User: The target is a DUF1036 domain-containing protein from Actinomycetota, possibly a single domain of it: MAVYVRNDGNARIYFALAYHYPNCPDGENWAKKGWWQIPPGGTVTVRGGASNGARYFWYGETDTGLQWAGDLFTWLPTTVFDWCWPTSSSNASLRGMRRLDVPWSSVNHTLVLR

The starting design is a 67-residue minibinder: DSRYSEAFDRIIRATRDLLAKHGKNPSSAALRELFKQLDAIEAGLSDEEKRELSRRLREHNEAALED

Computed backbone of the complex, before any changes:
């Protein structure tokens, strides 16, 4: 059981994921991690284990300026990170994440970006 | 009346306007323009104001982040 992200586009994708993480050190129950880099035609695994029936938030951008975003705001840095949801740094910018719901019936779930 | 409160209002208004115009899946050009506006708003804030903005935004997002 896993969540995959597949890049069906023609540019490299930088992908970030937020997921439920009980007792993150800042007193929050959500973590955020990035950047998975996904070349054109590539696929990465962003969650393993018991990933079905869960809610995630995600954000993606390409090196050509294409973006996938929503209205769940958090700070995302320009470098690789593994943070609690409210964490920021001097090189972080405010970005909105999208919601992803993975059904209980999913064996594997693939988010396709184009 | 604080700068972070003004920033919060600007962020929410800009996002609401974008979603009203483009729906839940705005074009990349529309998103790029939104994030230019957010970057400009953020650049005017001190570290303390950014922390307060983050708290306010978390409250706004509360239902989506609580389970």
């Amino acid at each position: 059981m896993a969540v995959y992200v597949r890049n069906d586009g023609n540019a490299r994708i930088y992908f970030a994921l937020a997921y439920h993480y009980p007792n993150c050190p800042d007193g929050e129950n959500w973590a955020k991690k990035g950047w998975w880099q996904i070349p054109p035609g590539g696929t990465v695994t962003v969650r393993g284990g018991a990933s079905n029936g869960a809610r995630y938030f995600w954000y993606g951008e390409t090196d050509t300026g294409l973006q996938w975003a929503g209205d769940l705001f958090t700070w995302l840095p320009t470098t690789v990170f593994d943070w609690c949801w409210p964490t920021s740094s001097s090189n972080a910018s405010l970005r909105g994440m999208r919601r992803l719901d993975v059904p209980w019936s999913s064996v594997n779930h693939t988010l396709v970006l184009r | 009346d604080s700068r972070y409160s003004e920033a919060f209002d600007r962020i929410i208004r800009a996002t609401r306007d974008l979603l009203a115009k483009h729906g839940k899946n705005p074009s990349s050009a529309a998103l790029r323009e939104l994030f230019k506006q957010l970057d400009a708003i953020e650049a005017g804030l001190s570290d303390e104001e950014k922390r307060e903005l983050s708290r306010r935004l978390r409250e706004h997002n509360e239902a989506a982040l609580e389970d």

What is the site like?

Reply: It is mostly strands, including target Q67, L72, F73, W75, L94 and several arginines, with loops contributing residues such as E28, G70 and W85. All structures and binding effects here are computed predictions, not experimental measurements.

User: What do S28->Y and L57->H do to the binder?

Reply: The result is expected to be a weaker binder than the start, which remains the running best. The mutations lie in helices 2 and 3, but neither design docks reliably, so contacts cannot explain the loss.

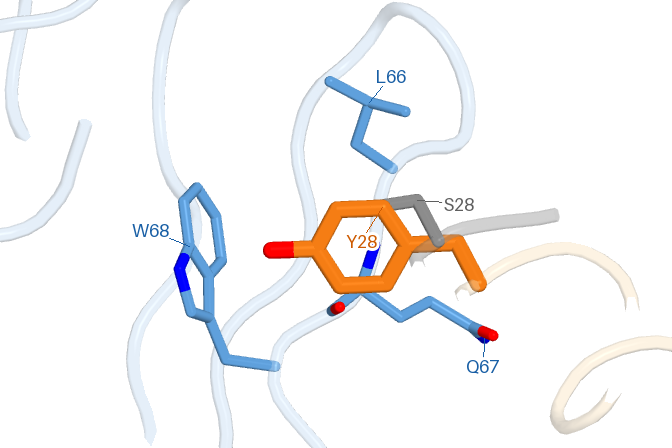
S28->Y near target L66, Q67 and W68, with the old side chain gray, the new one orange and target residues blue. Only one of the repeated predictions is pictured each time, with dashes for its possible hydrogen bonds; the text counts only contacts that most of the models share.

User: What about D39->E with E42->F, in helix 2?

Reply: Expected binding is unchanged. A longer acid and a new aromatic ring leave the binder's placement uncertain, and neither is kept.

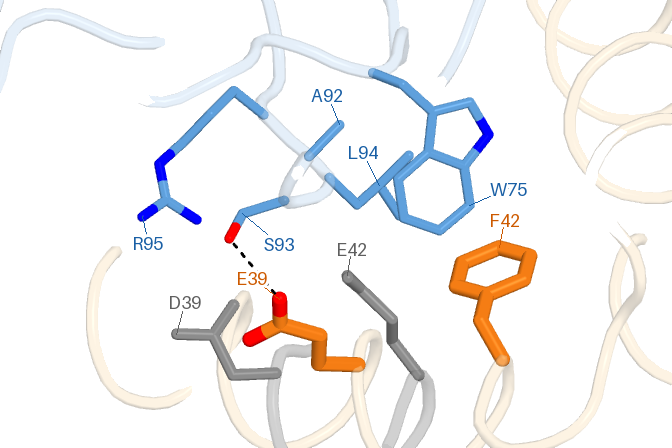
E42->F and D39->E near target W75, L94 and R95.

User: And A64->L, in helix 3?

Reply: It is expected to be neither a stronger nor a weaker binder. The larger hydrophobic side chain brings no settled pose, so the start stays.

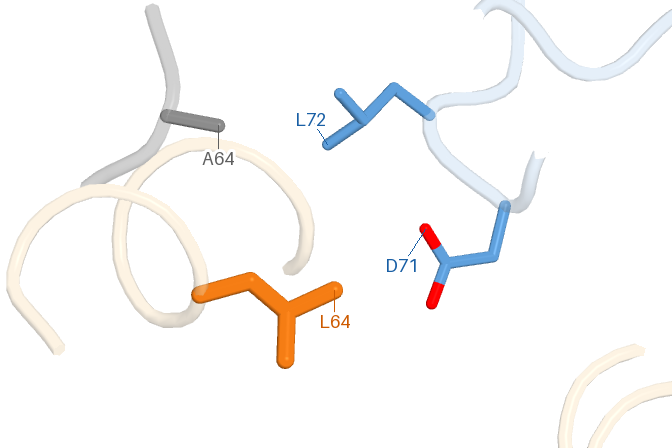
A64->L near target D71 and L72, with the old binder laid onto the new pose.

User: How does L19->F fare, in helix 1?

Reply: This design is expected to be a stronger binder and becomes the running best. It now has a credible pose, with F19 against target G70. Glycine lacks a side chain, so its exposed backbone may suit a flat ring.

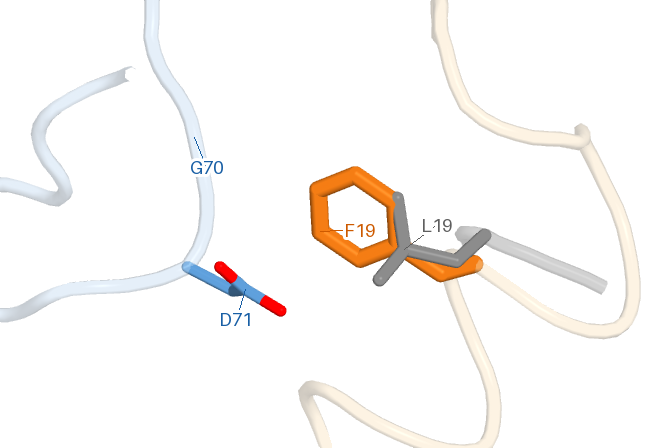
L19->F beside target G70 and D71.

User: Building on that, what does E62->V do?

Reply: Predicted binding stays level, and the mutation is dropped. In helix 3, E62 has no lasting target contact, and valine only grazes target E28. The backbone of binder D67 gains a hydrogen bond to target R55, without evident benefit.

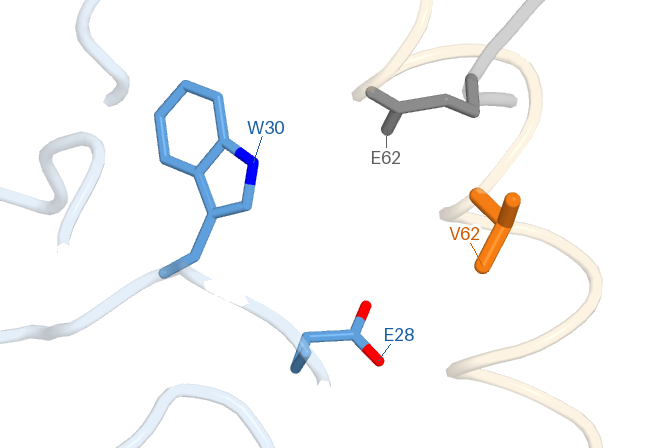
E62->V near target E28 and W30.

User: What happens with E42->K and R51->V?

Reply: A comparable binder is expected, so neither carries forward. Lysine rests against target W75 as glutamate does, adding a hydrogen bond to the backbone of target A92. Binder position 51, in helix 3, makes no consistent contact either way.

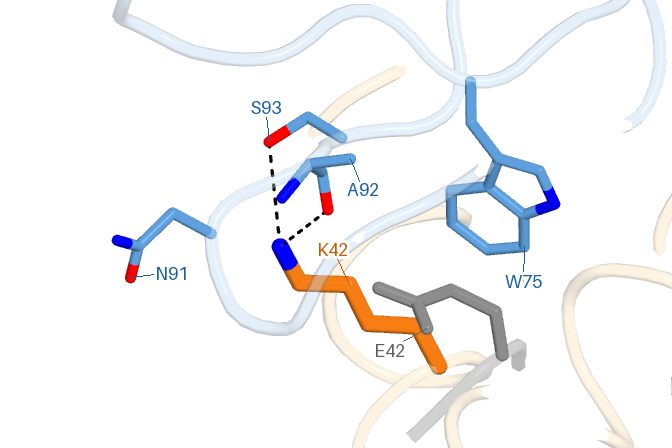
E42->K near target W75 and A92.

User: And N61->K, in helix 3?

Reply: The prediction is for much the same strength, and N61 stays. Both side chains lie against target L72. The longer lysine also reaches target W85, but extra contact need not mean improvement.

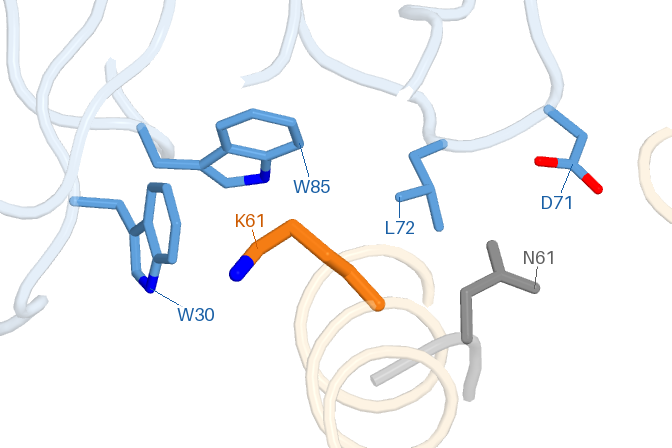
N61->K beside target L72 and W85.

User: What comes of a round with L57->I and E66->D?

Reply: Together they are expected to make a stronger binder, the new running best. In helix 3, isoleucine keeps leucine's contacts with target F73 and L94 and adds target W75, while binder position 66 loses its backbone hydrogen bond to target R55. Isoleucine's branching may fit the hydrophobic patch better, though neither mutation is tested alone.

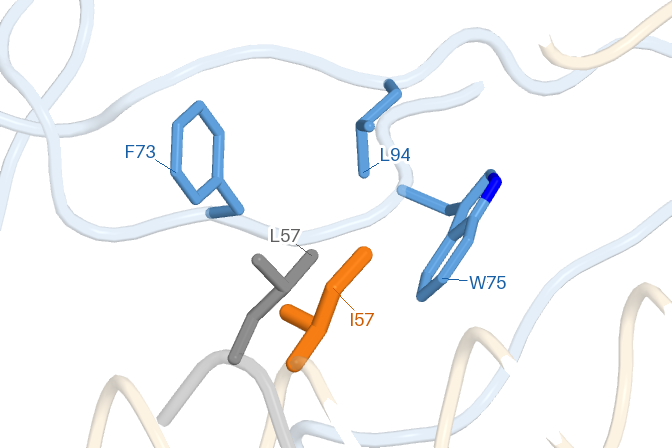
L57->I with target F73, W75 and L94.

User: What about K24->V, in a binder loop?

Reply: No real change in binding is expected, so K24 remains. Either residue merely brushes target R98, and removing the positive charge near that arginine brings no apparent gain.

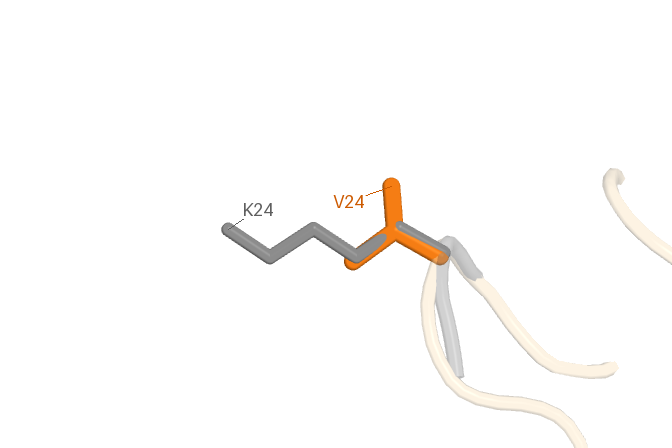
K24->V, with no target residue close enough to draw.

User: How about R32->V with N61->D?

Reply: This is expected to be a far weaker binder, and both are discarded. In the running best, R32 in helix 2 hydrogen-bonds to the backbone of target G65, while N61 touches target L72 and bonds to the backbone of target F73. The variant no longer docks convincingly. Neither new side chain can donate a hydrogen bond, a plausible cause, but their effects cannot be separated.

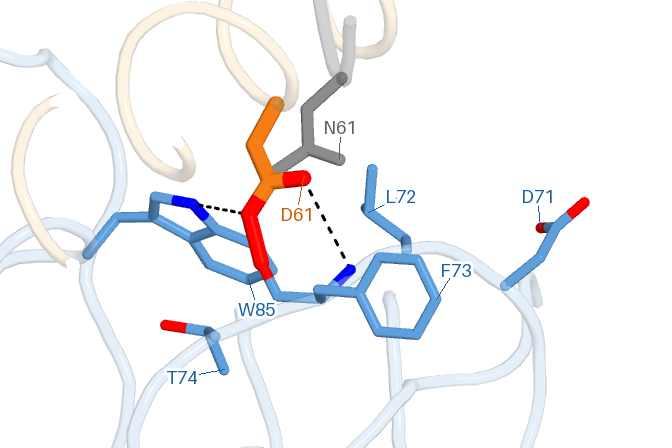
N61->D near target D71, L72 and F73.

User: And R32->L alone?

Reply: A weaker binder is expected, so R32 stays. The bond to the backbone of target G65 gives way to a glancing contact with target Q67. This suggests that arginine's reach and polar tip matter here.

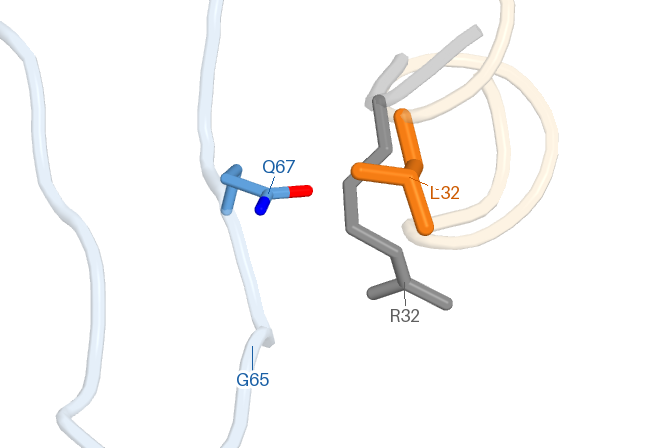
R32->L beside target G65 and Q67.

User: What does L38->F do, in helix 2?

Reply: It is expected to give a stronger binder and joins the running best. Leucine hardly reaches target F73 and L94, whereas phenylalanine sits against both. The larger ring probably fills space left open over this patch.

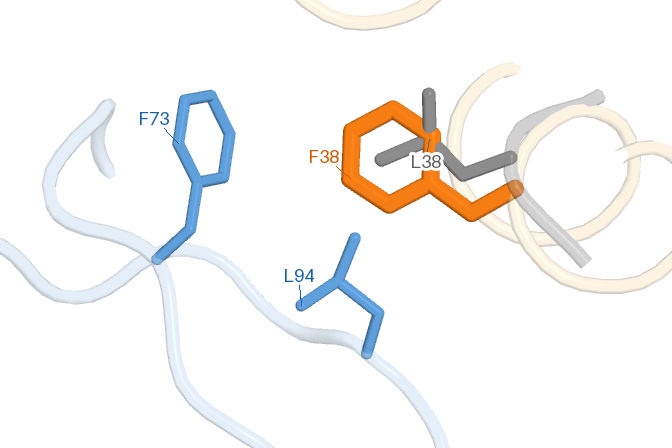
L38->F with target F73 and L94.

User: And I11->L, in helix 1?

Reply: The variant is expected to be a much weaker binder and is set aside. I11 nestles against target F73 and L94, but leucine holds no steady contact, and binder E42 also loses its hydrogen bond to target W75. Since the two side chains are isomers, shape is the likely explanation.

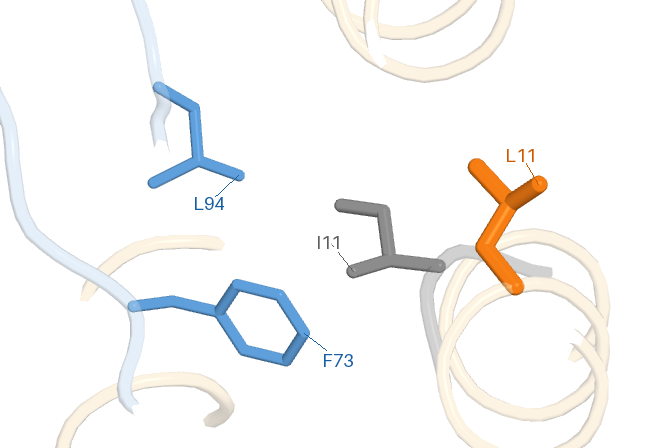
I11->L near target F73 and L94.

User: How does a round with E42->I and E62->R turn out?

Reply: A stronger binder is expected, and both enter the running best. Isoleucine gives up glutamate's hydrogen bond to target W75 but stays against the ring and adds target L94. Binder S54 now hydrogen-bonds to that tryptophan, although S54 and I57 stop packing against it. Position 62 has no persistent contact before or after. Better hydrophobic coverage at 42 may be responsible, but R62 could contribute.

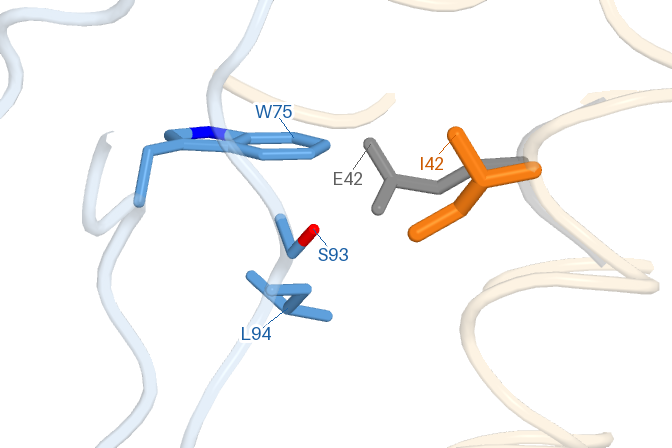
E42->I beside target W75, S93 and L94.

User: What about F19->L with D66->Y?

Reply: That pair is expected to yield a weaker binder and is not kept. Binder position 19 shifts its contact from target G70 to D71. Where D66 only skims target R55, tyrosine meets target W30 and hydrogen-bonds to the backbone of target E28. Elsewhere, binder H60 bonds to the backbone of target D71 and binder A64 meets target F57, but binder L65 leaves target L72. Losing the F19 ring may outweigh the gains, consistent with its earlier benefit, though tyrosine could also be at fault.

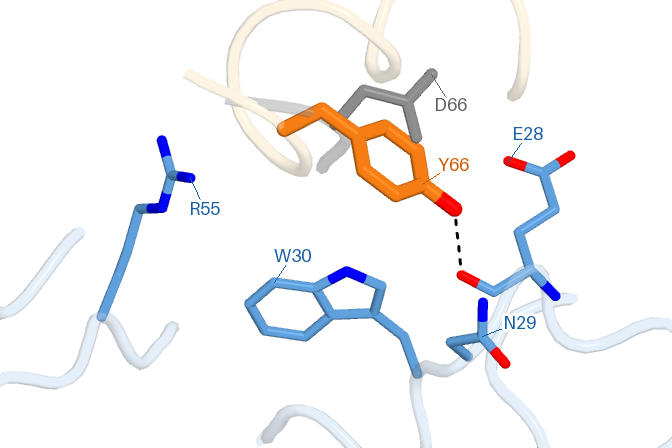
D66->Y near target E28, W30 and R55.

User: And N25->Y with D66->H?

Reply: It is expected to be an equally strong binder, leaving the running best in place. In the binder's loop, N25's hydrogen bond to target R98 becomes tyrosine packing, perhaps an even trade. Histidine, like aspartate, scarcely contacts target R55.

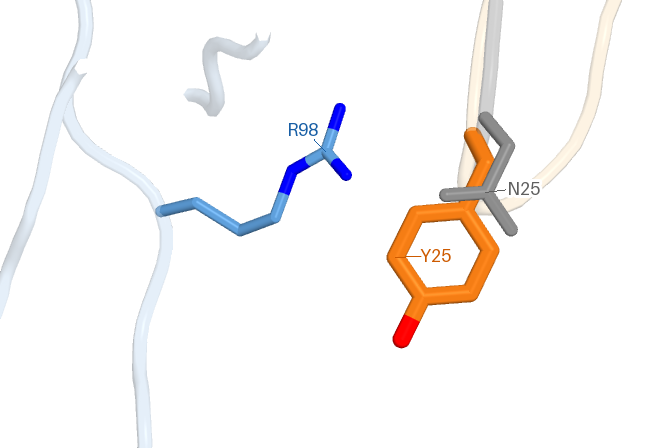
N25->Y beside target R98.

User: Which design is best overall?

Reply: The one carrying L19->F, L38->F, E42->I, L57->I, E62->R and E66->D. It has a confidently modelled interface and is expected to be a far stronger binder than the start: DSRYSEAFDRIIRATRDLFAKHGKNPSSAALRELFKQFDAIIAGLSDEEKRELSRRIREHNRAALDD

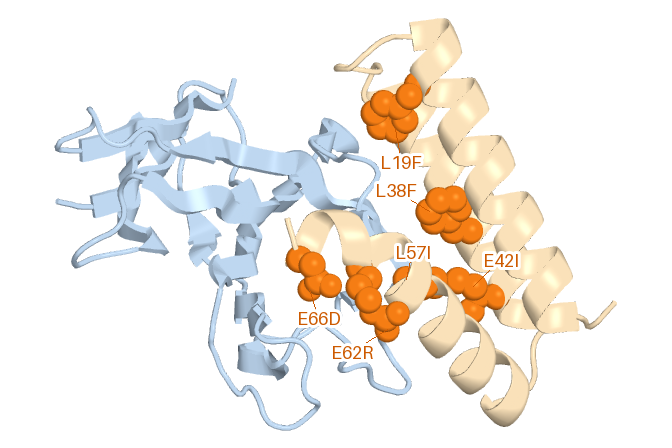
The final complex, with the target pale blue, the binder pale orange and side chains that differ from the start as orange spheres.

User: What does this target want from a binder?

Reply: The predictions favor closely fitted hydrophobic side chains over target F73, W75 and L94: isoleucines at binder positions 11, 42 and 57 and phenylalanine at 38, plus another phenylalanine at 19 against target G70. Single mutations support 11, 19 and 38, while the case for 42 and 57 rests on pairs.

Around that core, they favor hydrogen bonds from binder R32 and N61 to the target backbone. The final model also has binder F35 against target Q67, A69 and R95, binder L65 against target W30, F57, L72 and W85, and salt bridges from binder D39, R58 and D67 to target R95, E28 and R99 respectively, although no round isolates their value.

The predictions argue against leucine at binder position 11 and aliphatic replacements for R32. Less certainly, since each comes paired with another mutation, they disfavor aspartate at 61, histidine at 57 and tyrosine at 28 or 66.